Reshaping a nanobody against the repressor ArsD

The surface considered here is a patch of helices and adjoining loops on ArsD, the trans-acting repressor of the Escherichia coli arsenical resistance operon. It offers a binder, in this case a nanobody (VHH), a mixture of nonpolar and charged side chains.

Target sequence: MKMLTVFDPAMCCSTGVCGSDVDQVLVNFSADVQWLKGRGVQIERYNLAHEPMSFVENEKAKAFLEASGAEGLPLLLLDGETVMAGRYPKRAELARWFGIPLEKVGLASTSCCGGKTSCC

Starting nanobody: EVQLVESGGGVVQPGGSLRLSCAASGFNIENFYVYWYRQAAGIERELIARISEDGRRDYVDSVKGRFTISRDNSENTMYLQMNSLRAEDTGLYYCAAFRIDSTSPKFWLYWGQGTLVTVSS

Modelled complex:
């Protein structure tokens, strides 16, 4: 069984930066994580502001932080190997990593908010 | 020379209270997240409490309602008030301080050496 380890950036609600807008990417990823956990996938997430020791104790995360800084996060490891950095995967990418057939993607709403996808 | 020095550990009976202190020198905790971790014998360190530079506090479920983390920036010190202590709270308690630069790959992570808390009858 593959394991996904996610090293999240410092999600600092305390600095005044955290009070800004829609974290829609993070909301979507968190939902996708729950979807994967419901399928028995092992997922661990570490937040840099909450668990900095976990970053230092993982040699890949430590080296990544030293080379790229916090702005290079998130870092995702699949079975200990880097599979993504700098953004969160979409549900389809996660499904591919774990060999899960794509079912209906109606929950992945294409919104009118941006020119990435058209829904209007 | 940067140091975090914990104090206030000791032996206490179940149901008792202790107050741990963590004094910083060589840097100002004002701009740091500050943490308490504990380590029971044969177990990895676990985060138990965190307080941000602006005073927001978080706790793991096992200590919520019993432990209170606080900071006093004017004394460059943080505290952990531990009430209703249980045998499973026995362990070595460490403070840590963390800061990351928003524009460079620099970060600072400092540890104390730990203070022992023993809860036994």
């Amino acid at each position: 069984m593959k394991m996904l380890t996610v090293f999240d950036p410092a999600m600092c609600c305390s600095t005044g930066v955290c009070g800004s807008d829609v974290d829609q990417v993070l909301v979507n990823f968190s939902a996708d994580v729950q979807w994967l956990k419901g399928r028995g996938v092992q997922i661990e997430r570490y937040n840099l502001a909450h668990e900095p020791m976990s970053f230092v104790e993982n040699e890949k995360a430590k080296a990544f932080l030293e080379a790229s800084g916090a702005e290079g996060l998130p870092l995702l490891l699949l079975d200990g190997e880097t599979v993504m950095a700098g953004r969160y995967p979409k549900r389809a990418e996660l499904a591919r990593w774990f060999g899960i057939p794509l079912e209906k993607v109606g929950l992945a709403s294409t919104s009118c908010c941006g020119g990435k996808t058209s829904c209007c | 020379e940067v140091q975090l020095v914990e104090s206030g550990g000791g032996v206490v009976q179940p149901g008792g209270s202790l107050r741990l202190s963590c004094a910083a020198s060589g840097f100002n905790i004002e701009n740091f997240y500050v943490y308490w971790y504990r380590q029971a014998a044969g177990i990895e360190r676990e985060l138990i409490a965190r307080i941000s530079e602006d005073g927001r506090r978080d706790y793991v479920d096992s200590v919520k309602g019993r432990f209170t983390i606080s900071r006093d920036n004017s004394e460059n010190t943080m505290y952990l008030q531990m009430n209703s202590l249980r045998a499973e709270d026995t362990g070595l308690y460490y403070c840590a301080a963390f800061r990351i630069d928003s524009t460079s790959p620099k970060f600072w992570l400092y540890w104390g050496q730990g203070t022992l808390v023993t809860v036994s009858s």

Numbering runs sequentially along each chain and follows no antibody convention. All structures and binding outcomes described here are computed rather than measured. Each candidate is built on, and compared with, the current lead. Initially this is the starting nanobody, which cannot be placed reliably on ArsD.

(1) Y33L/P105M leaves predicted binding as poor as before. Leucine replaces an aromatic ring in CDR1, and a flexible methionine replaces a rigid proline in CDR3. Neither version settles on the target, so there are no contacts to compare, and the starting design remains the lead.

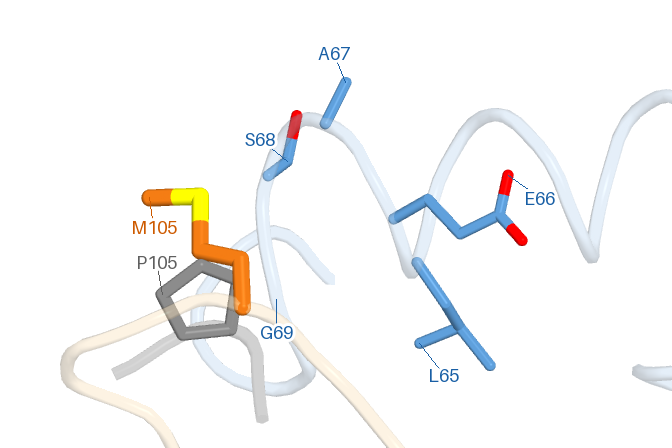
Binder replacement P105M beside target residues L65 to G69, with the old side chain gray, the new one orange and target residues blue. Throughout, dashed lines are the polar contacts of just the one model drawn; some don't hold up in repeat predictions, and the text doesn't count them.

(2) R56I/L109P brings no predicted gain. It removes a positive charge from CDR2 and constrains the CDR3 backbone with proline, but the binding orientation stays unresolved. Neither replacement is kept.

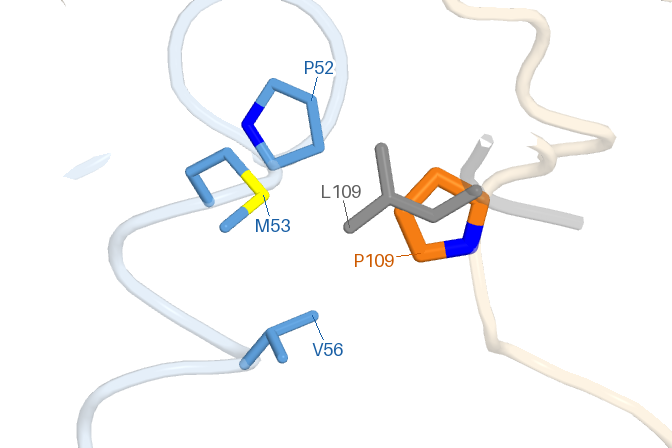
Binder replacement L109P with target P52, M53 and V56.

(3) R56I/I100F is an equally poor predicted binder. The same CDR2 replacement now accompanies a larger, aromatic side chain in CDR3. This added hydrophobicity yields no credible interface, and the pair is set aside.

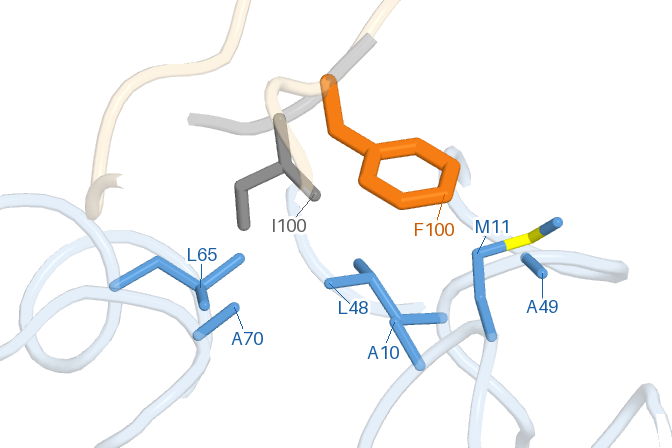
Binder replacement I100F with target residues including L48, L65 and A70.

(4) With E53T/D54L/S102Y, predicted affinity is no higher. CDR2 sheds two acidic side chains and CDR3 acquires a tyrosine, yet the nanobody still finds no definite position. The lead is unchanged.

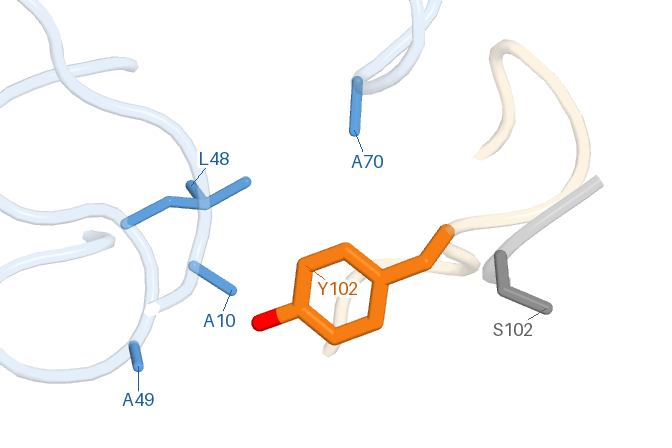
Binder replacement S102Y with target A10, L48, A49 and A70.

(5) S52Y/T103R is predicted to bind just as poorly as the lead. Small hydroxyl-bearing residues give way to a ring in CDR2 and a long basic side chain in CDR3. No dependable contacts emerge, and both replacements are dropped.

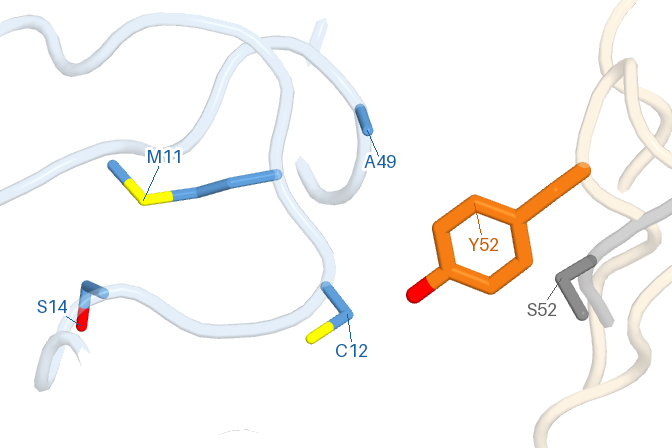
Binder replacement S52Y with target M11, C12, S14 and A49.

(6) D54R/I100L is not expected to alter affinity. One replacement reverses a charge in CDR2, while the other moves the branch point of a nonpolar CDR3 side chain. The complex remains ill defined, so the starting design stays.

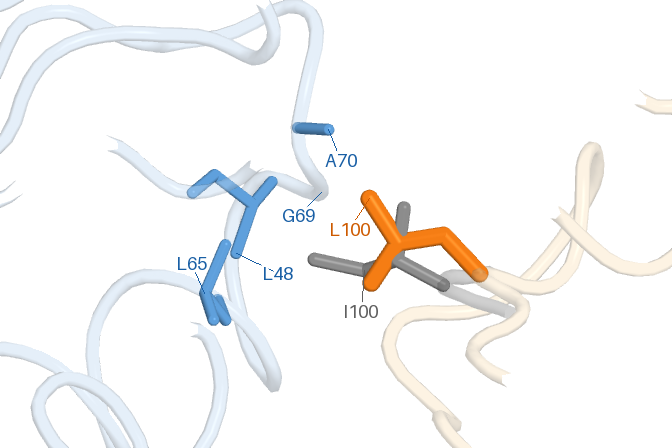
Binder replacement I100L with target L48, L65, G69 and A70, the old binder superimposed on the new pose.

(7) Y35Q/R56N/F107H produces neither a predicted gain nor a loss. It puts glutamine in CDR1, asparagine in CDR2 and histidine in CDR3. All can form hydrogen bonds, but no trustworthy pose shows them finding partners, and none is retained.

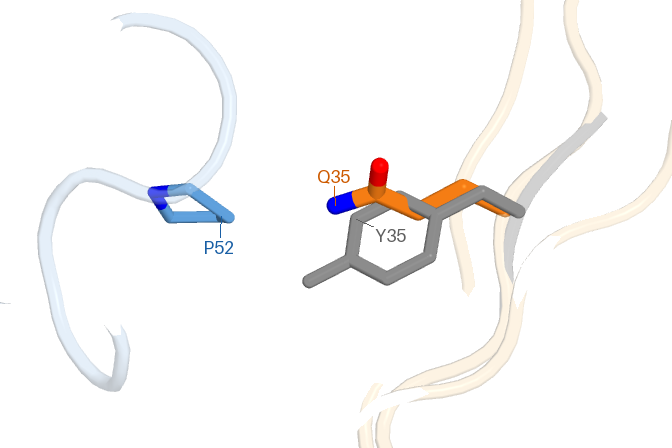
Binder replacement Y35Q with target P52, the old binder superimposed on the new pose.

(8) I100L/L109A is a better predicted binder and becomes the current lead. A defined interface now appears, with CDR3 residue L100 resting against target L48, and A109 against the helical target residues M53 and V56. A small alanine may let the nanobody approach this nonpolar helix face closely, without the backbone restriction of the proline tried earlier. I100L did not help alongside D54R, but neither replacement is tested alone, so the credit belongs to the pair.

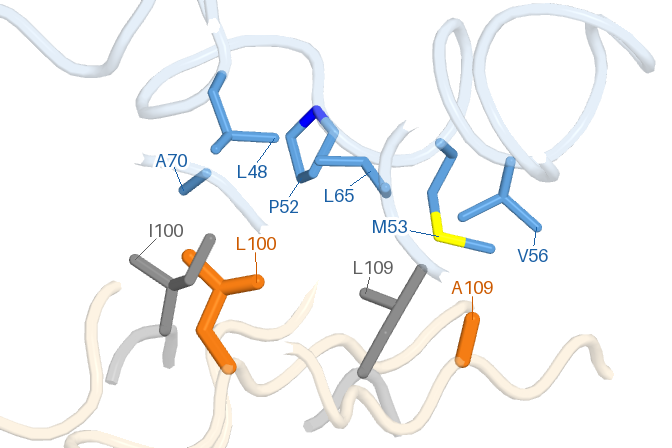
Binder replacements L109A/I100L with target residues including L48, P52, M53 and V56.

(9) Y33I/F98L/F107Q causes a large predicted loss and is discarded. In the lead, CDR1 residue Y33 only grazes target A49, whereas CDR3 sets F98 against target L48, P52, M53 and V56, and F107 against V56, K62, L65 and E66. After the replacements, the nanobody has no reliable placement. Losing the packing of the phenylalanines is a likely cause, although the three changes cannot be separated.

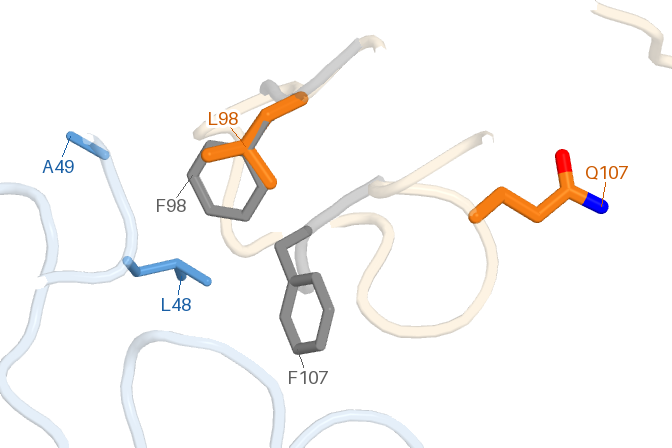
Binder replacements F98L/F107Q with target L48 and A49, the old binder superimposed on the new pose.

(10) P105N is expected to enhance affinity and is carried forward. The CDR3 proline only brushes target L65, E66, S68 and G69, while asparagine sits against G69, in the loop just beyond the helix. Removing the proline ring may let CDR3 follow this surface more closely. The predicted gain belongs to this single replacement, and comes even though binder R50 loses its hydrogen bond to the backbone of target A49.

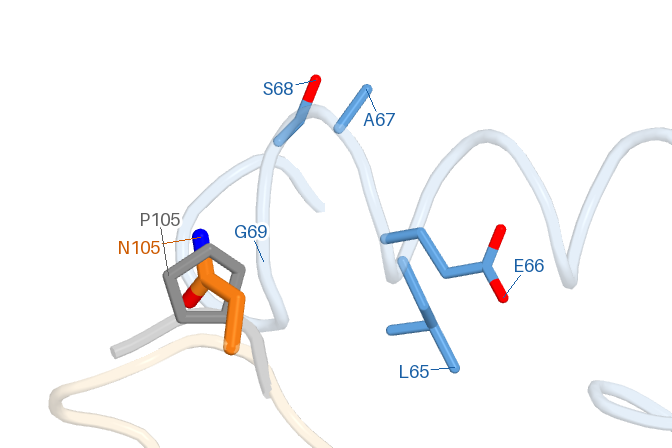
Binder replacement P105N beside target residues L65 to G69.

(11) For E30R/F107I, predicted affinity is higher, and both replacements join the lead. Position 30 in CDR1 has no persistent target contact with either charge. In CDR3, I107 keeps the contacts of phenylalanine with target L65 and E66 but gives up V56 and K62, while binder N105 now also meets E66. A compact nonpolar side chain may seat the loop better at the end of the helix, though an indirect contribution from E30R remains possible.

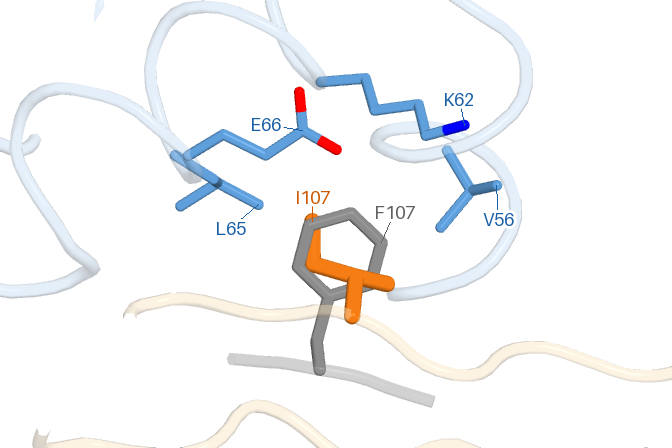
Binder replacement F107I with target V56, K62, L65 and E66.

(12) Y33D/V34M/T103R is predicted to bind better and takes over as the lead. Neither the two CDR1 positions nor position 103 in CDR3 engages the target consistently, before or after. The new contact lies nearby, between binder Y35 and target H50. The replacements may adjust how CDR1 presents that tyrosine, but the contacts do not reveal which one matters.

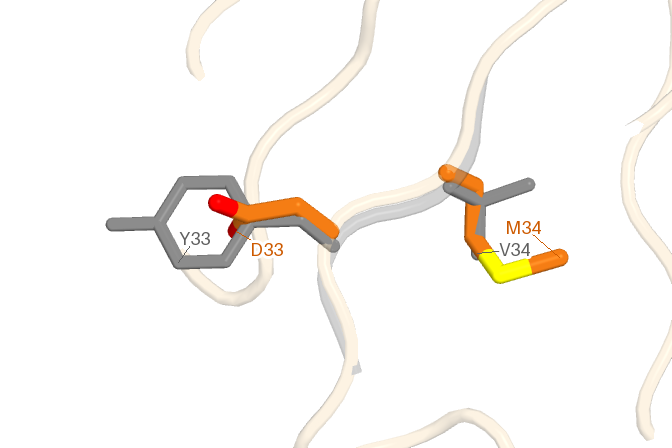
Binder replacements Y33D/V34M, with no target residue near enough to be drawn.

(13) W108Y leaves predicted affinity about the same and is not adopted. Neither aromatic residue at this CDR3 position maintains contact with ArsD, which fits the outcome. A salt bridge appears between binder framework residue R45 and target E57, without evident benefit.

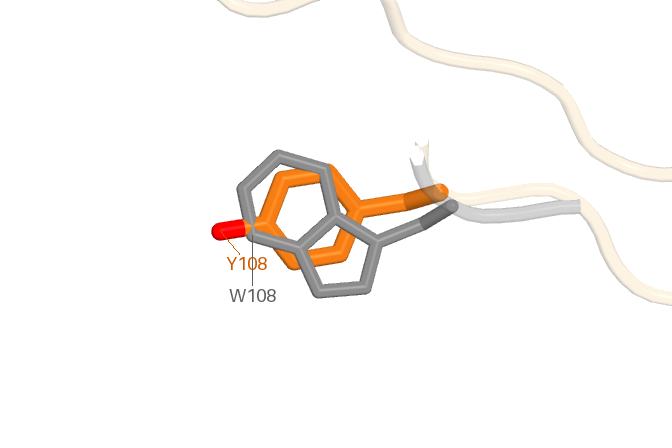
Binder replacement W108Y, with no target residue close enough to show.

(14) Y110L is predicted to bind about as well as the current lead, which stays in place. Tyrosine and leucine alike only skim target M53, suggesting that this CDR3 position is peripheral and does not need its ring.

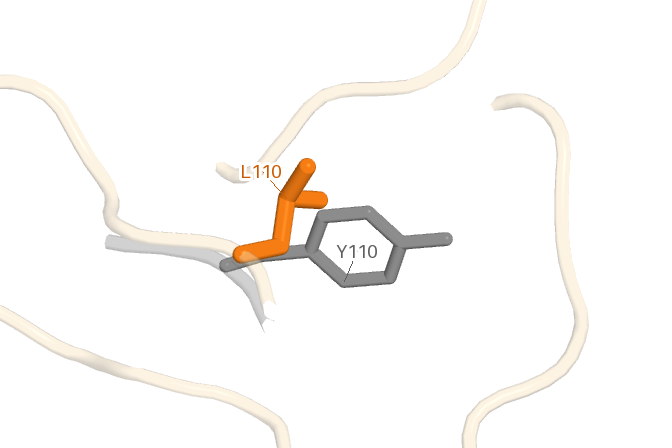
Binder replacement Y110L, with no target residue within drawing range.

(15) A97L/F98Q is a far poorer predicted binder and is rejected. In the lead, CDR3 residue A97 lightly touches target M53, and F98 lies against L48, P52 and V56. The candidate no longer docks convincingly. Polar glutamine probably suits this nonpolar patch badly, and the bulkier leucine may also disturb the base of the loop. Both candidates that replace F98 suffer large predicted losses, which points to its importance without isolating it.

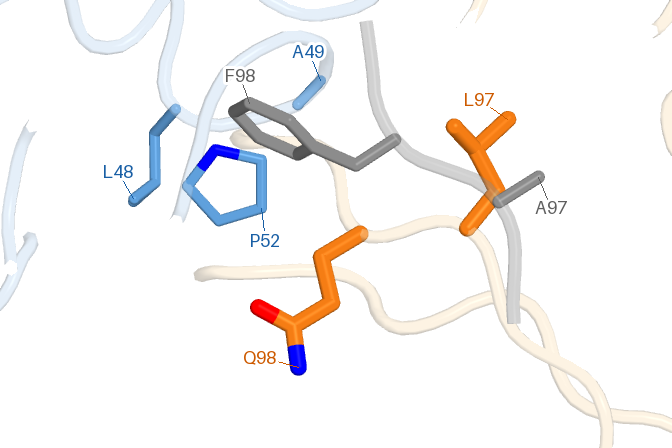
Binder replacements F98Q/A97L with target L48, A49 and P52, the old binder superimposed on the new pose.

The best design overall is candidate 12, which carries E30R/Y33D/V34M/I100L/T103R/P105N/F107I/L109A. It is predicted to bind far better than the starting nanobody, with moderate confidence in the modelled interface.

Final nanobody: EVQLVESGGGVVQPGGSLRLSCAASGFNIRNFDMYWYRQAAGIERELIARISEDGRRDYVDSVKGRFTISRDNSENTMYLQMNSLRAEDTGLYYCAAFRLDSRSNKIWAYWGQGTLVTVSS

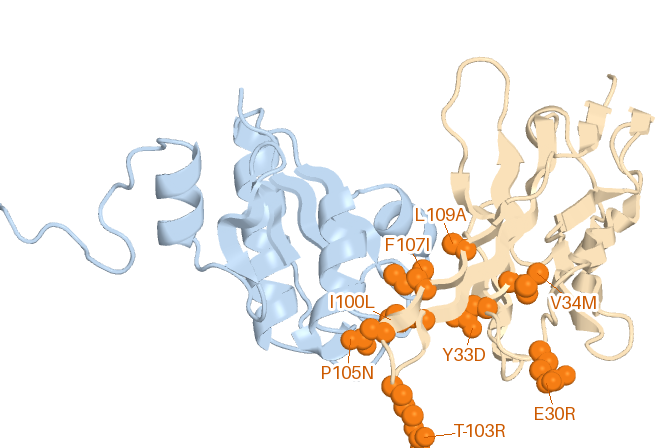
The whole final complex, with ArsD pale blue, the nanobody pale orange and side chains that differ from the start as orange spheres.

The predictions favor a binder that covers the nonpolar patch of ArsD with side chains of matched size. In CDR3, this means aromatic F98 against target L48, P52 and V56, with small A96 against M53 and A109 against M53 and V56. Framework W111 adds packing on target M53 and a hydrogen bond to E57. Around the end of the neighboring helix, the models favor aliphatic side chains, with binder I107 on target L65 and E66, and binder L100 now on target A70. At binder position 105, they prefer asparagine to proline beside target E66 and G69.

The target loop containing A49 and H50 takes more polar partners. In the final model, binder Y35 and R50 both hydrogen bond to the A49 backbone, binder D58 does so to H50, and all three join framework L47 in packing around that histidine. The predictions argue against giving up the ring at binder position 98 and, more tentatively, against bulk at 97 or 109 and glutamine at 107, although each of these cautions rests on replacements made in combination.